The target is a B-like cyclin from Pentapetalae.

Target sequence: MIYTTIDTFYLTDQQLTNSPSRKDGIDEATETTLRIYGCDLIQESGILLRLPQAVIATAQVLFHRFYCKKSFAQFNVKKVAASCVWLASKLEENPRKARQVLIIFHRMECKRENLPMEYLDFYSKV

Starting nanobody, numbered sequentially along the chain: QVQLQESGGGLVQAGGSLRLSCAASGSIFSMGILGWYRQAPGKEREFVATITHFKTYLYADSVKGRFTISRDNAKNTVYLQMNSLKPEDTAVYYCAVFTFIWQSESGNIEYWGQGTQVTVSS

Backbone model:
């Protein structure tokens, strides 16, 4: 059973043991860590975007559902997290533009990693 | 090249304490999520604790209240303080760093240490 900070989504032990990531060779402990990390990215970005907690929770559910169908070995956690935040904002009728979301993810990367903007300059290439 | 080196393992009596350390290269330490994992003989590796860059502390239920994860960014080191140790805590303990490059179209990058043995006797 995996719980997020907002604790709005449950995965069964069977879903965790039979996930596409497990079939790609990612062990359960690694998948758990990646799910925690993605939900953390969604939480922080949602706060910085001033999104309501309900929107953040929706994004985290979308994130978990995505990785029930797709593998962490094949889909970048940061890009999926950003997509979930953007999509959740639209679904909950509290939209943020894709550019706003990308800028926030870029700033989170630069601030936390203490790296120059051009080192993590992903918004200029998106 | 990323290198992760665990230390601090050993033999300890039940109820005792150990502090594990994991030193990592600065670039990977600052870009990833860091955590502790353990593997007992014949078992799958299991999650123990993680600390994110957001300073979120998450623990497996089996270690909550007994184990504390912390990090020292100046030393590029993550610690696991293990108190009230039980024989079921006996395992090889690994630290790991998971990182992601935004321009990558797929996958995480995983770096694992070689492990340090913790043995808790009754």
């Amino acid at each position: 059973m995996i719980y997020t900070t907002i604790d709005t989504f449950y995965l069964t032990d069977q879903q965790l043991t039979n996930s596409p990531s497990r079939k790609d060779g990612i062990d359960e402990a690694t998948e758990t860590t990646l799910r925690i990390y993605g939900c953390d990215l969604i939480q922080e970005s949602g706060i910085l975007l001033r999104l309501p907690q309900a929107v953040i929770a929706t994004a985290q559910v979308l994130f978990h559902r995505f990785y029930c169908k797709k593998s962490f070995a094949q889909f970048n956690v940061k890009k999926v997290a950003a997509s979930c935040v953007w999509l959740a904002s639209k679904l909950e009728e509290n939209p943020r533009k894709a550019r706003q979301v990308l800028i926030i993810f870029h700033r989170m990367e630069c601030k936390r990693e203490n790296l120059p903007m051009e080192y993590l300059d992903f918004y200029s290439k998106v | 090249q990323v290198q992760l080196q665990e230390s601090g393992g050993g033999l300890v009596q039940a109820g005792g304490s150990l502090r594990l350390s994991c030193a990592a290269s600065g670039s990977i330490f600052s870009m990833g999520i860091l955590g502790w994992y353990r593997q007992a003989p014949g078992k799958e590796r299991e999650f123990v604790a993680t600390i994110t860059h957001f300073k979120t502390y998450l623990y497996a239920d089996s270690v909550k209240g007994r184990f504390t994860i912390s990090r020292d960014n100046a030393k590029n080191t993550v610690y696991l303080q293990m108190n009230s140790l039980k024989p079921e805590d006996t395992a090889v303990y690994y630290c790991a760093v998971f990182t992601f490059i935004w321009q990558s179209e797929s996958g995480n990058i995983e770096y694992w240490g070689q492990g340090t043995q913790v043995t808790v006797s009754s």

All structures and effects on binding described here are computed, and none has been tested by experiment.

The first mutant carries Ser106→Gly in the nanobody's CDR3. The starting design, which serves as the baseline, has no reliable pose, so Ser106 has no assignable contacts. Predicted binding is essentially unchanged. The added backbone flexibility yields no settled pose, and the baseline stays.

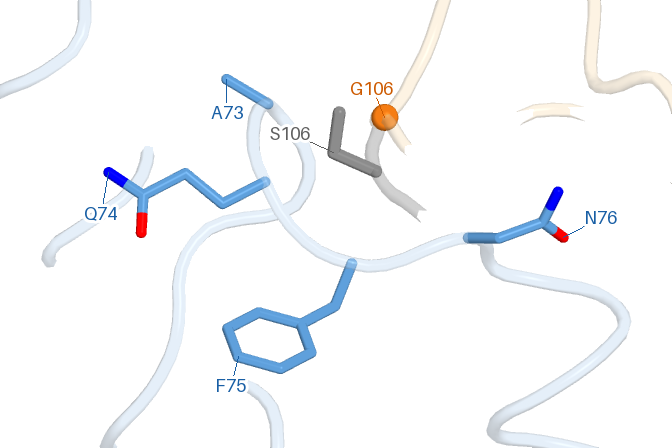
Ser106→Gly near target Ala73, Gln74, Phe75 and Asn76, with the old side chain gray, the new one orange and target residues blue. Only one of the repeated predictions is pictured each time, with dashes for its possible hydrogen bonds; the discussion ignores those that don't recur across predictions.

Ser104→Ala removes a hydroxyl from another CDR3 residue with no known partner. By the model, this mutant is less likely to bind. Its placement is also uncertain, so contacts cannot explain the decline.

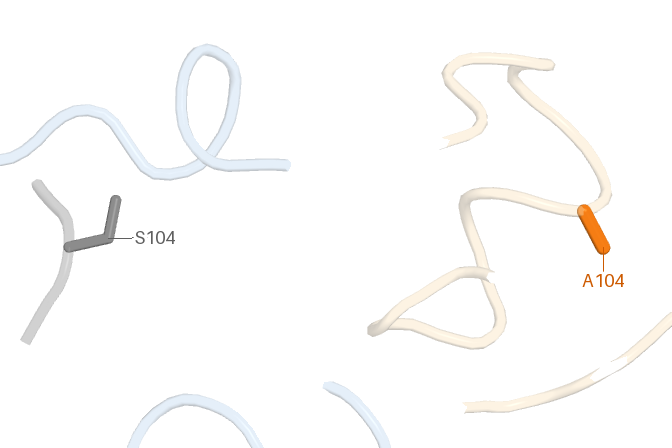
Ser104→Ala, with the old binder overlaid on the new pose and no target residue close enough to draw.

Phe98→His + Trp102→Leu replaces two CDR3 aromatics, again without established contacts. Predicted binding is weaker. Loss of hydrophobic surface may contribute, but no dependable pose emerges to support this.

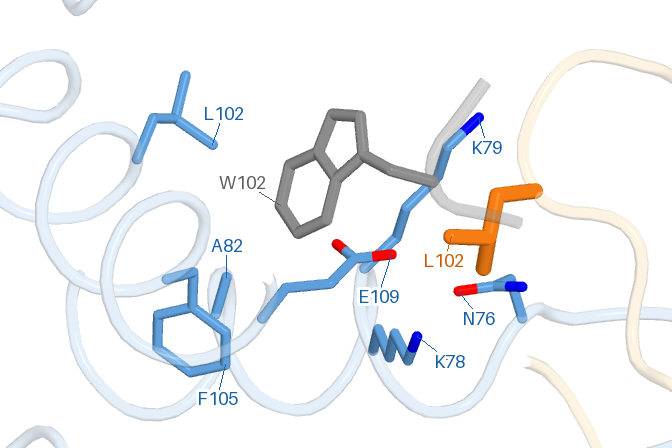
Trp102→Leu with target Lys78, Lys79, Ala82, Leu102 and Phe105.

Gly32→Asp puts a carboxylate in CDR1, where glycine had no side chain or defined contacts. Predicted binding is greatly improved, and this mutant becomes the baseline. Asp32 forms salt bridges with target Lys78 and Arg112, and both packs against and hydrogen-bonds to target Tyr37. These interactions probably anchor the nanobody, outweighing repulsion from the target's nearby Glu109.

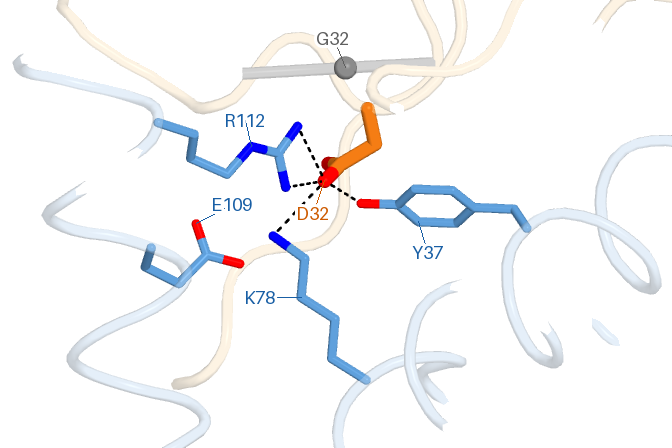
Gly32→Asp among target Tyr37, Lys78, Glu109 and Arg112.

In Ser104→Asn + Asn108→Asp, both mutations fall in CDR3. Ser104 makes a backbone hydrogen bond with target Lys79, while Asn108 grazes target Phe72 and Ala73. The mutant is far less likely to bind, by the model. It no longer has a reliable pose, and either mutation could be responsible.

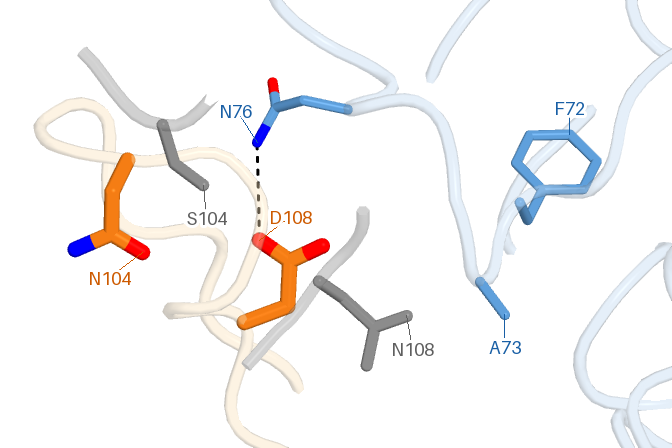
Ser104→Asn + Asn108→Asp with target Phe72, Ala73 and Asn76.

The next mutant is Phe54→Leu + Gly107→Trp. In CDR2, Phe54 lies against target Tyr37, Asp40, Leu41 and Glu44; in CDR3, Gly107 shares a main-chain hydrogen bond with target Ala73. Predicted binding is reduced. Leu54 reaches only Tyr37 and Asp40, and Trp107 rests on Ala73 without the bond. Both losses plausibly count, despite new contacts between binder His53 and target Tyr37.

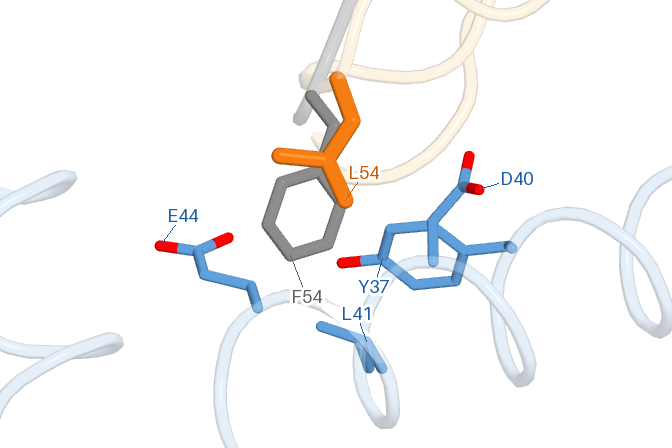
Phe54→Leu beside target Tyr37, Asp40, Leu41 and Glu44.

Ile33→Phe + His53→Met alters a CDR1 residue seated on target Thr33, Leu34 and Tyr37, and a CDR2 residue resting on target Arg112. Predicted binding is much weaker. The pose becomes uncertain. A bulky ring beside the Asp32 anchor may be disruptive, although the two mutations cannot be separated.

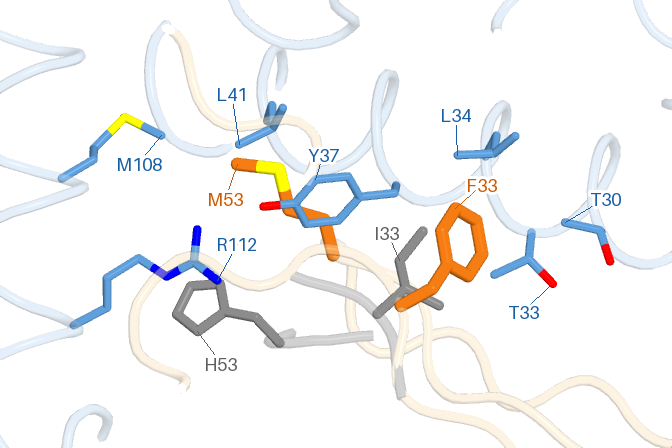
Ile33→Phe + His53→Met overlaid on the baseline pose, with target Thr33, Leu34, Tyr37 and Arg112.

Ile28→Tyr + Ile33→Phe pairs the same replacement of Ile33 with one at Ile28, a CDR1 residue that only brushes target Glu113. Again, predicted binding is sharply reduced. Tyr28 remains peripheral, near target Leu115, while Phe33 covers target Thr30, Thr33 and Leu34 but leaves Tyr37. Its presence in both mutants makes Phe33 the likelier cause.

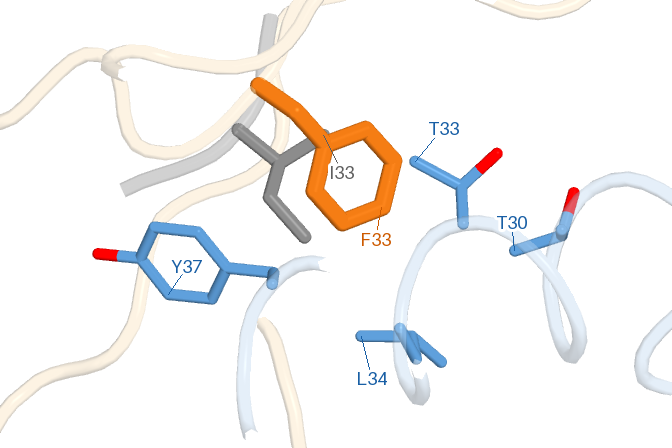
Ile33→Phe against target Thr30, Thr33, Leu34 and Tyr37.

Ile33→Asn + Gly107→Ile makes the side chain on target Thr33, Leu34 and Tyr37 polar, and enlarges the glycine bonded to target Ala73. By the model, the nanobody is much less likely to bind. Asn33 retains only Thr33, and Ile107 just reaches target Phe72. The pose shifts, breaking the Asp32 salt bridge to Lys78 and two framework contacts: binder Tyr37 with target Thr30, and binder Phe47 with target Ala29. Poorer packing and the lost backbone bond may both contribute.

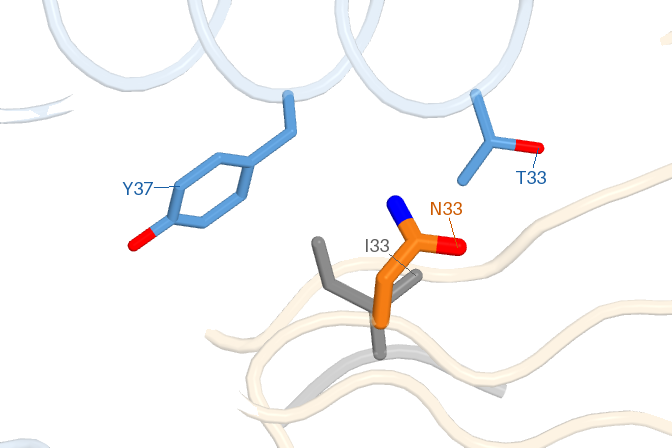
Ile33→Asn near target Thr33 and Tyr37, with the old binder overlaid on the new pose.

Ile33→Met + His53→Gln places flexible side chains at the positions touching target Thr33, Leu34 and Tyr37, and target Arg112, respectively. Predicted binding is weaker. Met33 trades Leu34 for target Ile36, and Gln53 leaves Arg112 to skim target Tyr37 and Leu41. Binder Thr50, Phe54 and Leu58 also lose contacts. No replacement for Ile33 is seen to cover both Leu34 and Tyr37, suggesting that its branched shape matters, though none is tested alone.

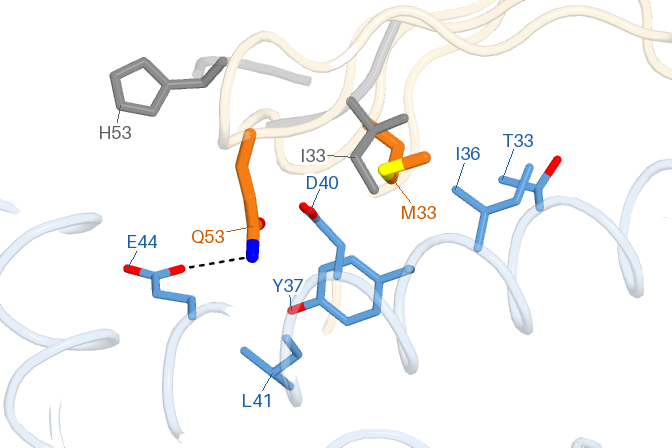
Ile33→Met + His53→Gln near target Thr33, Ile36, Tyr37 and Leu41, with the old binder overlaid on the new pose.

Phe29→Tyr + Gln103→Asp changes CDR1 and CDR3 residues in light contact with target Glu113 and Lys79, respectively. Predicted binding stays about the same. Tyr29 has no consistent partner, Asp103 only grazes Lys79 and its surroundings, and binder His53 gains packing on target Tyr37. Both mutated sites seem too peripheral to matter much, and the Gly32→Asp baseline stands.

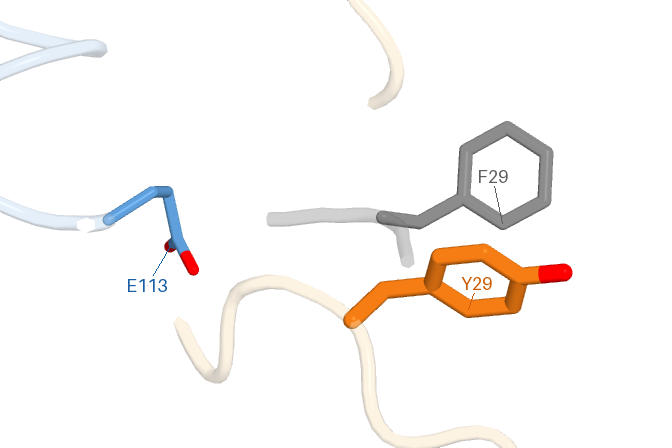
Phe29→Tyr near target Glu113.

His53→Ser + Asn108→Tyr replaces the ring resting on target Arg112 and the amide at the edge of target Phe72 and Ala73. Predicted binding is stronger, and both mutations enter the baseline. Ser53 hydrogen-bonds to Arg112, while Tyr108 packs against target Ile26. The new polar bond, the added hydrophobic contact or both could account for the gain.

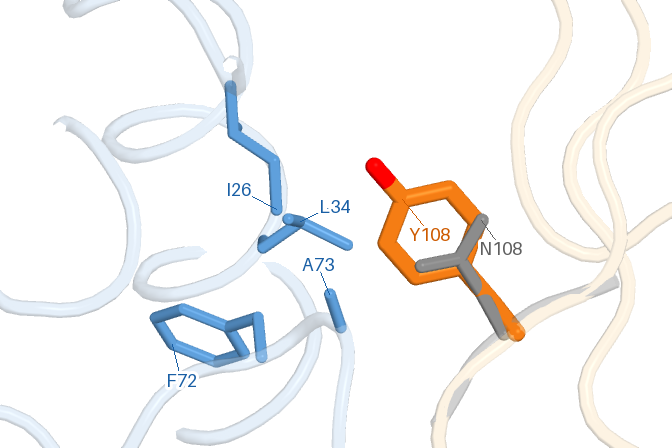
Asn108→Tyr with target Ile26, Leu34, Phe72 and Ala73.

Ser53→Arg + Phe100→Leu changes that new partner of Arg112 and a CDR3 ring lying on target Leu34, Tyr37, Val77 and Lys78. The model finds the mutant about as likely to bind, so it is not kept. Arg53 forms salt bridges with target Glu109 and Glu113 but sits close to the positive Arg112, which may offset them. Leu100 loses Leu34 while keeping the other contacts, including a backbone hydrogen bond to Lys78.

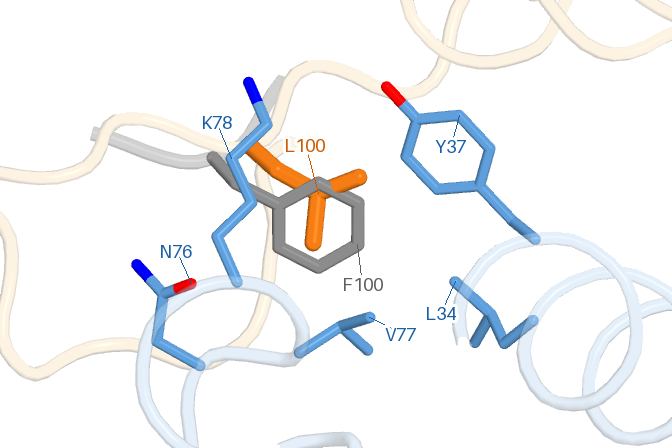
Phe100→Leu among target Leu34, Tyr37, Val77 and Lys78.

Thr56→Ser + Phe100→Ile revisits the same ring and trims a CDR2 residue that touches target Ile36 and hydrogen-bonds to target Asp40. Predicted binding is improved, making this the baseline. Ser56 keeps the bond but leaves Ile36, and Ile100 has the same partners as Leu100 had. Position 100 apparently needs no aromatic ring, but the contacts do not explain the gain or assign it to either mutation.

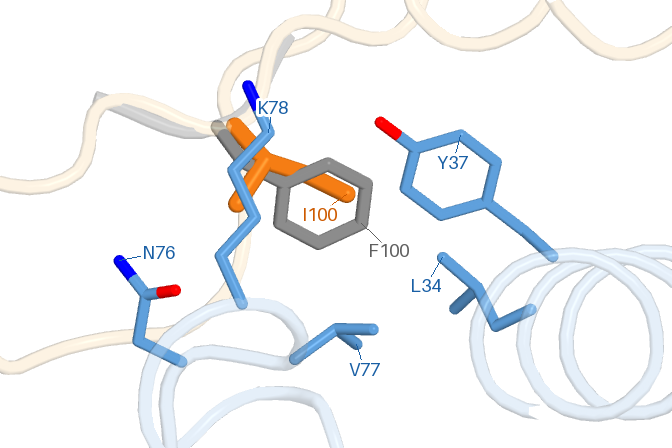
Phe100→Ile among target Leu34, Tyr37, Val77 and Lys78.

Trp102→Phe + Gly107→Pro affects the CDR3 glycine bonded to target Ala73 and a tryptophan that contacts target Lys78, Lys79, Ala82, Leu102, Phe105 and Val126. There is little change in predicted binding, and the baseline holds. Phe102 keeps much of the packing, adding target His106 and a backbone bond to target Glu109. Pro107, lacking an amide hydrogen, packs on Ala73 and Gln74 instead of bonding. Binder Ser53 loses its bond to Arg112, but Asp32 is no longer close to Glu109, so gains and losses may cancel.

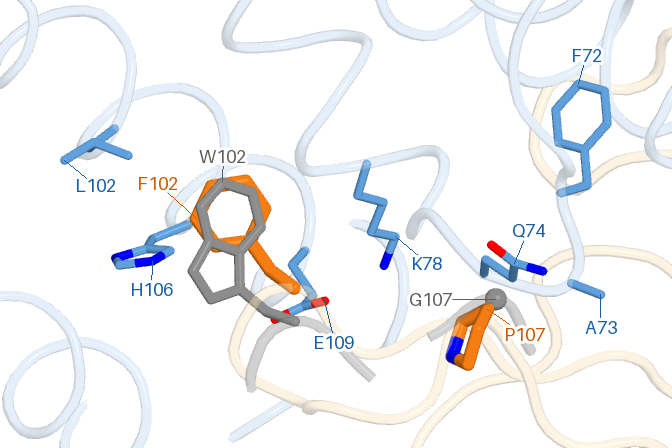
Trp102→Phe + Gly107→Pro with target Ala73, Gln74, Lys78, Leu102, His106 and Glu109.

Ile101→Arg adds a charge to a CDR3 residue whose backbone hydrogen-bonds to target Asn76. Predicted binding is effectively unchanged, and the mutation is not retained. Arg101 preserves the bond, which probably depends little on the side chain.

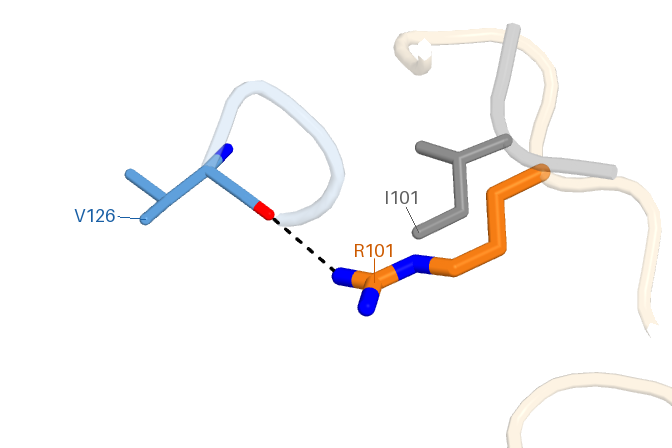
Ile101→Arg near target Val126.

Ile101→Arg + Gly107→Pro combines mutations at the backbone partners of target Asn76 and Ala73. Predicted binding again matches the baseline closely. Arg101 adds a hydrogen bond to target Tyr119, and Pro107 lies on Ala73 and Gln74. As in the other proline mutant, Ser53 loses its bond to Arg112 and Asp32 sits clear of Glu109, suggesting another even trade.

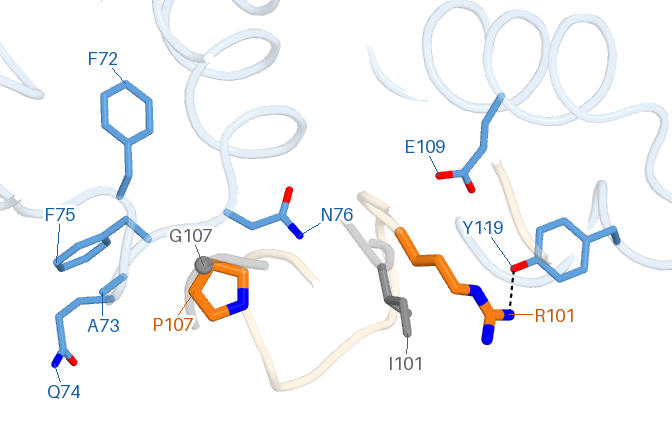
Ile101→Arg + Gly107→Pro with target Ala73, Gln74, Asn76 and Tyr119.

The best design is therefore the standing baseline, Gly32→Asp + His53→Ser + Thr56→Ser + Phe100→Ile + Asn108→Tyr. Its interface is confidently modeled, and its predicted binding is much stronger than that of the start.

Final sequence: QVQLQESGGGLVQAGGSLRLSCAASGSIFSMDILGWYRQAPGKEREFVATITSFKSYLYADSVKGRFTISRDNAKNTVYLQMNSLKPEDTAVYYCAVFTIIWQSESGYIEYWGQGTQVTVSS

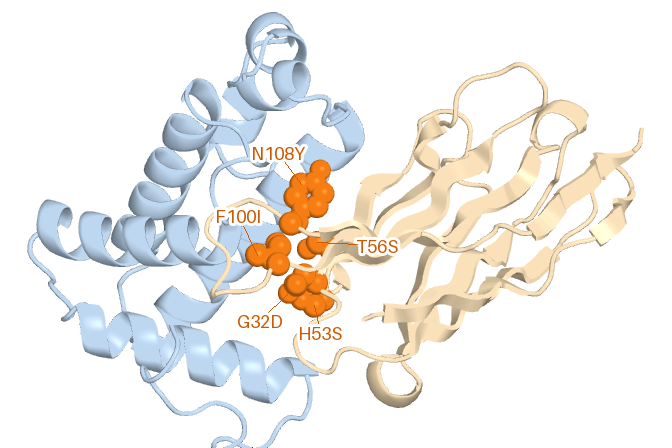
The final complex, with the target pale blue, the binder pale orange and side chains that differ from the start as orange spheres.

The predictions favor, above all, an aspartate at binder position 32 that bridges target Lys78 and Arg112 and bonds to target Tyr37; this is the only gain isolated by a single mutation. Around that tyrosine they favor hydrophobic packing from binder Ile33, Phe54 and Ile100, with an aromatic residue at 102 against target Ala82, Leu102 and Phe105. On evidence from paired mutations, small hydroxyl side chains suit binder positions 53 and 56, facing target Arg112 and Asp40, and tyrosine suits 108, against target Ile26 and Leu34. The CDR3 backbone adds hydrogen bonds to target Ala73, Asn76, Lys78 and Lys79, with glycine or proline tolerated at binder position 107.

The predictions argue against replacing Ile33, shrinking Phe54, placing tryptophan or isoleucine at 107, or combining Asn104 with Asp108, although each warning rests on double mutants. Added charge at binder positions 53, 101 or 103 brings no predicted benefit in the mutants tried.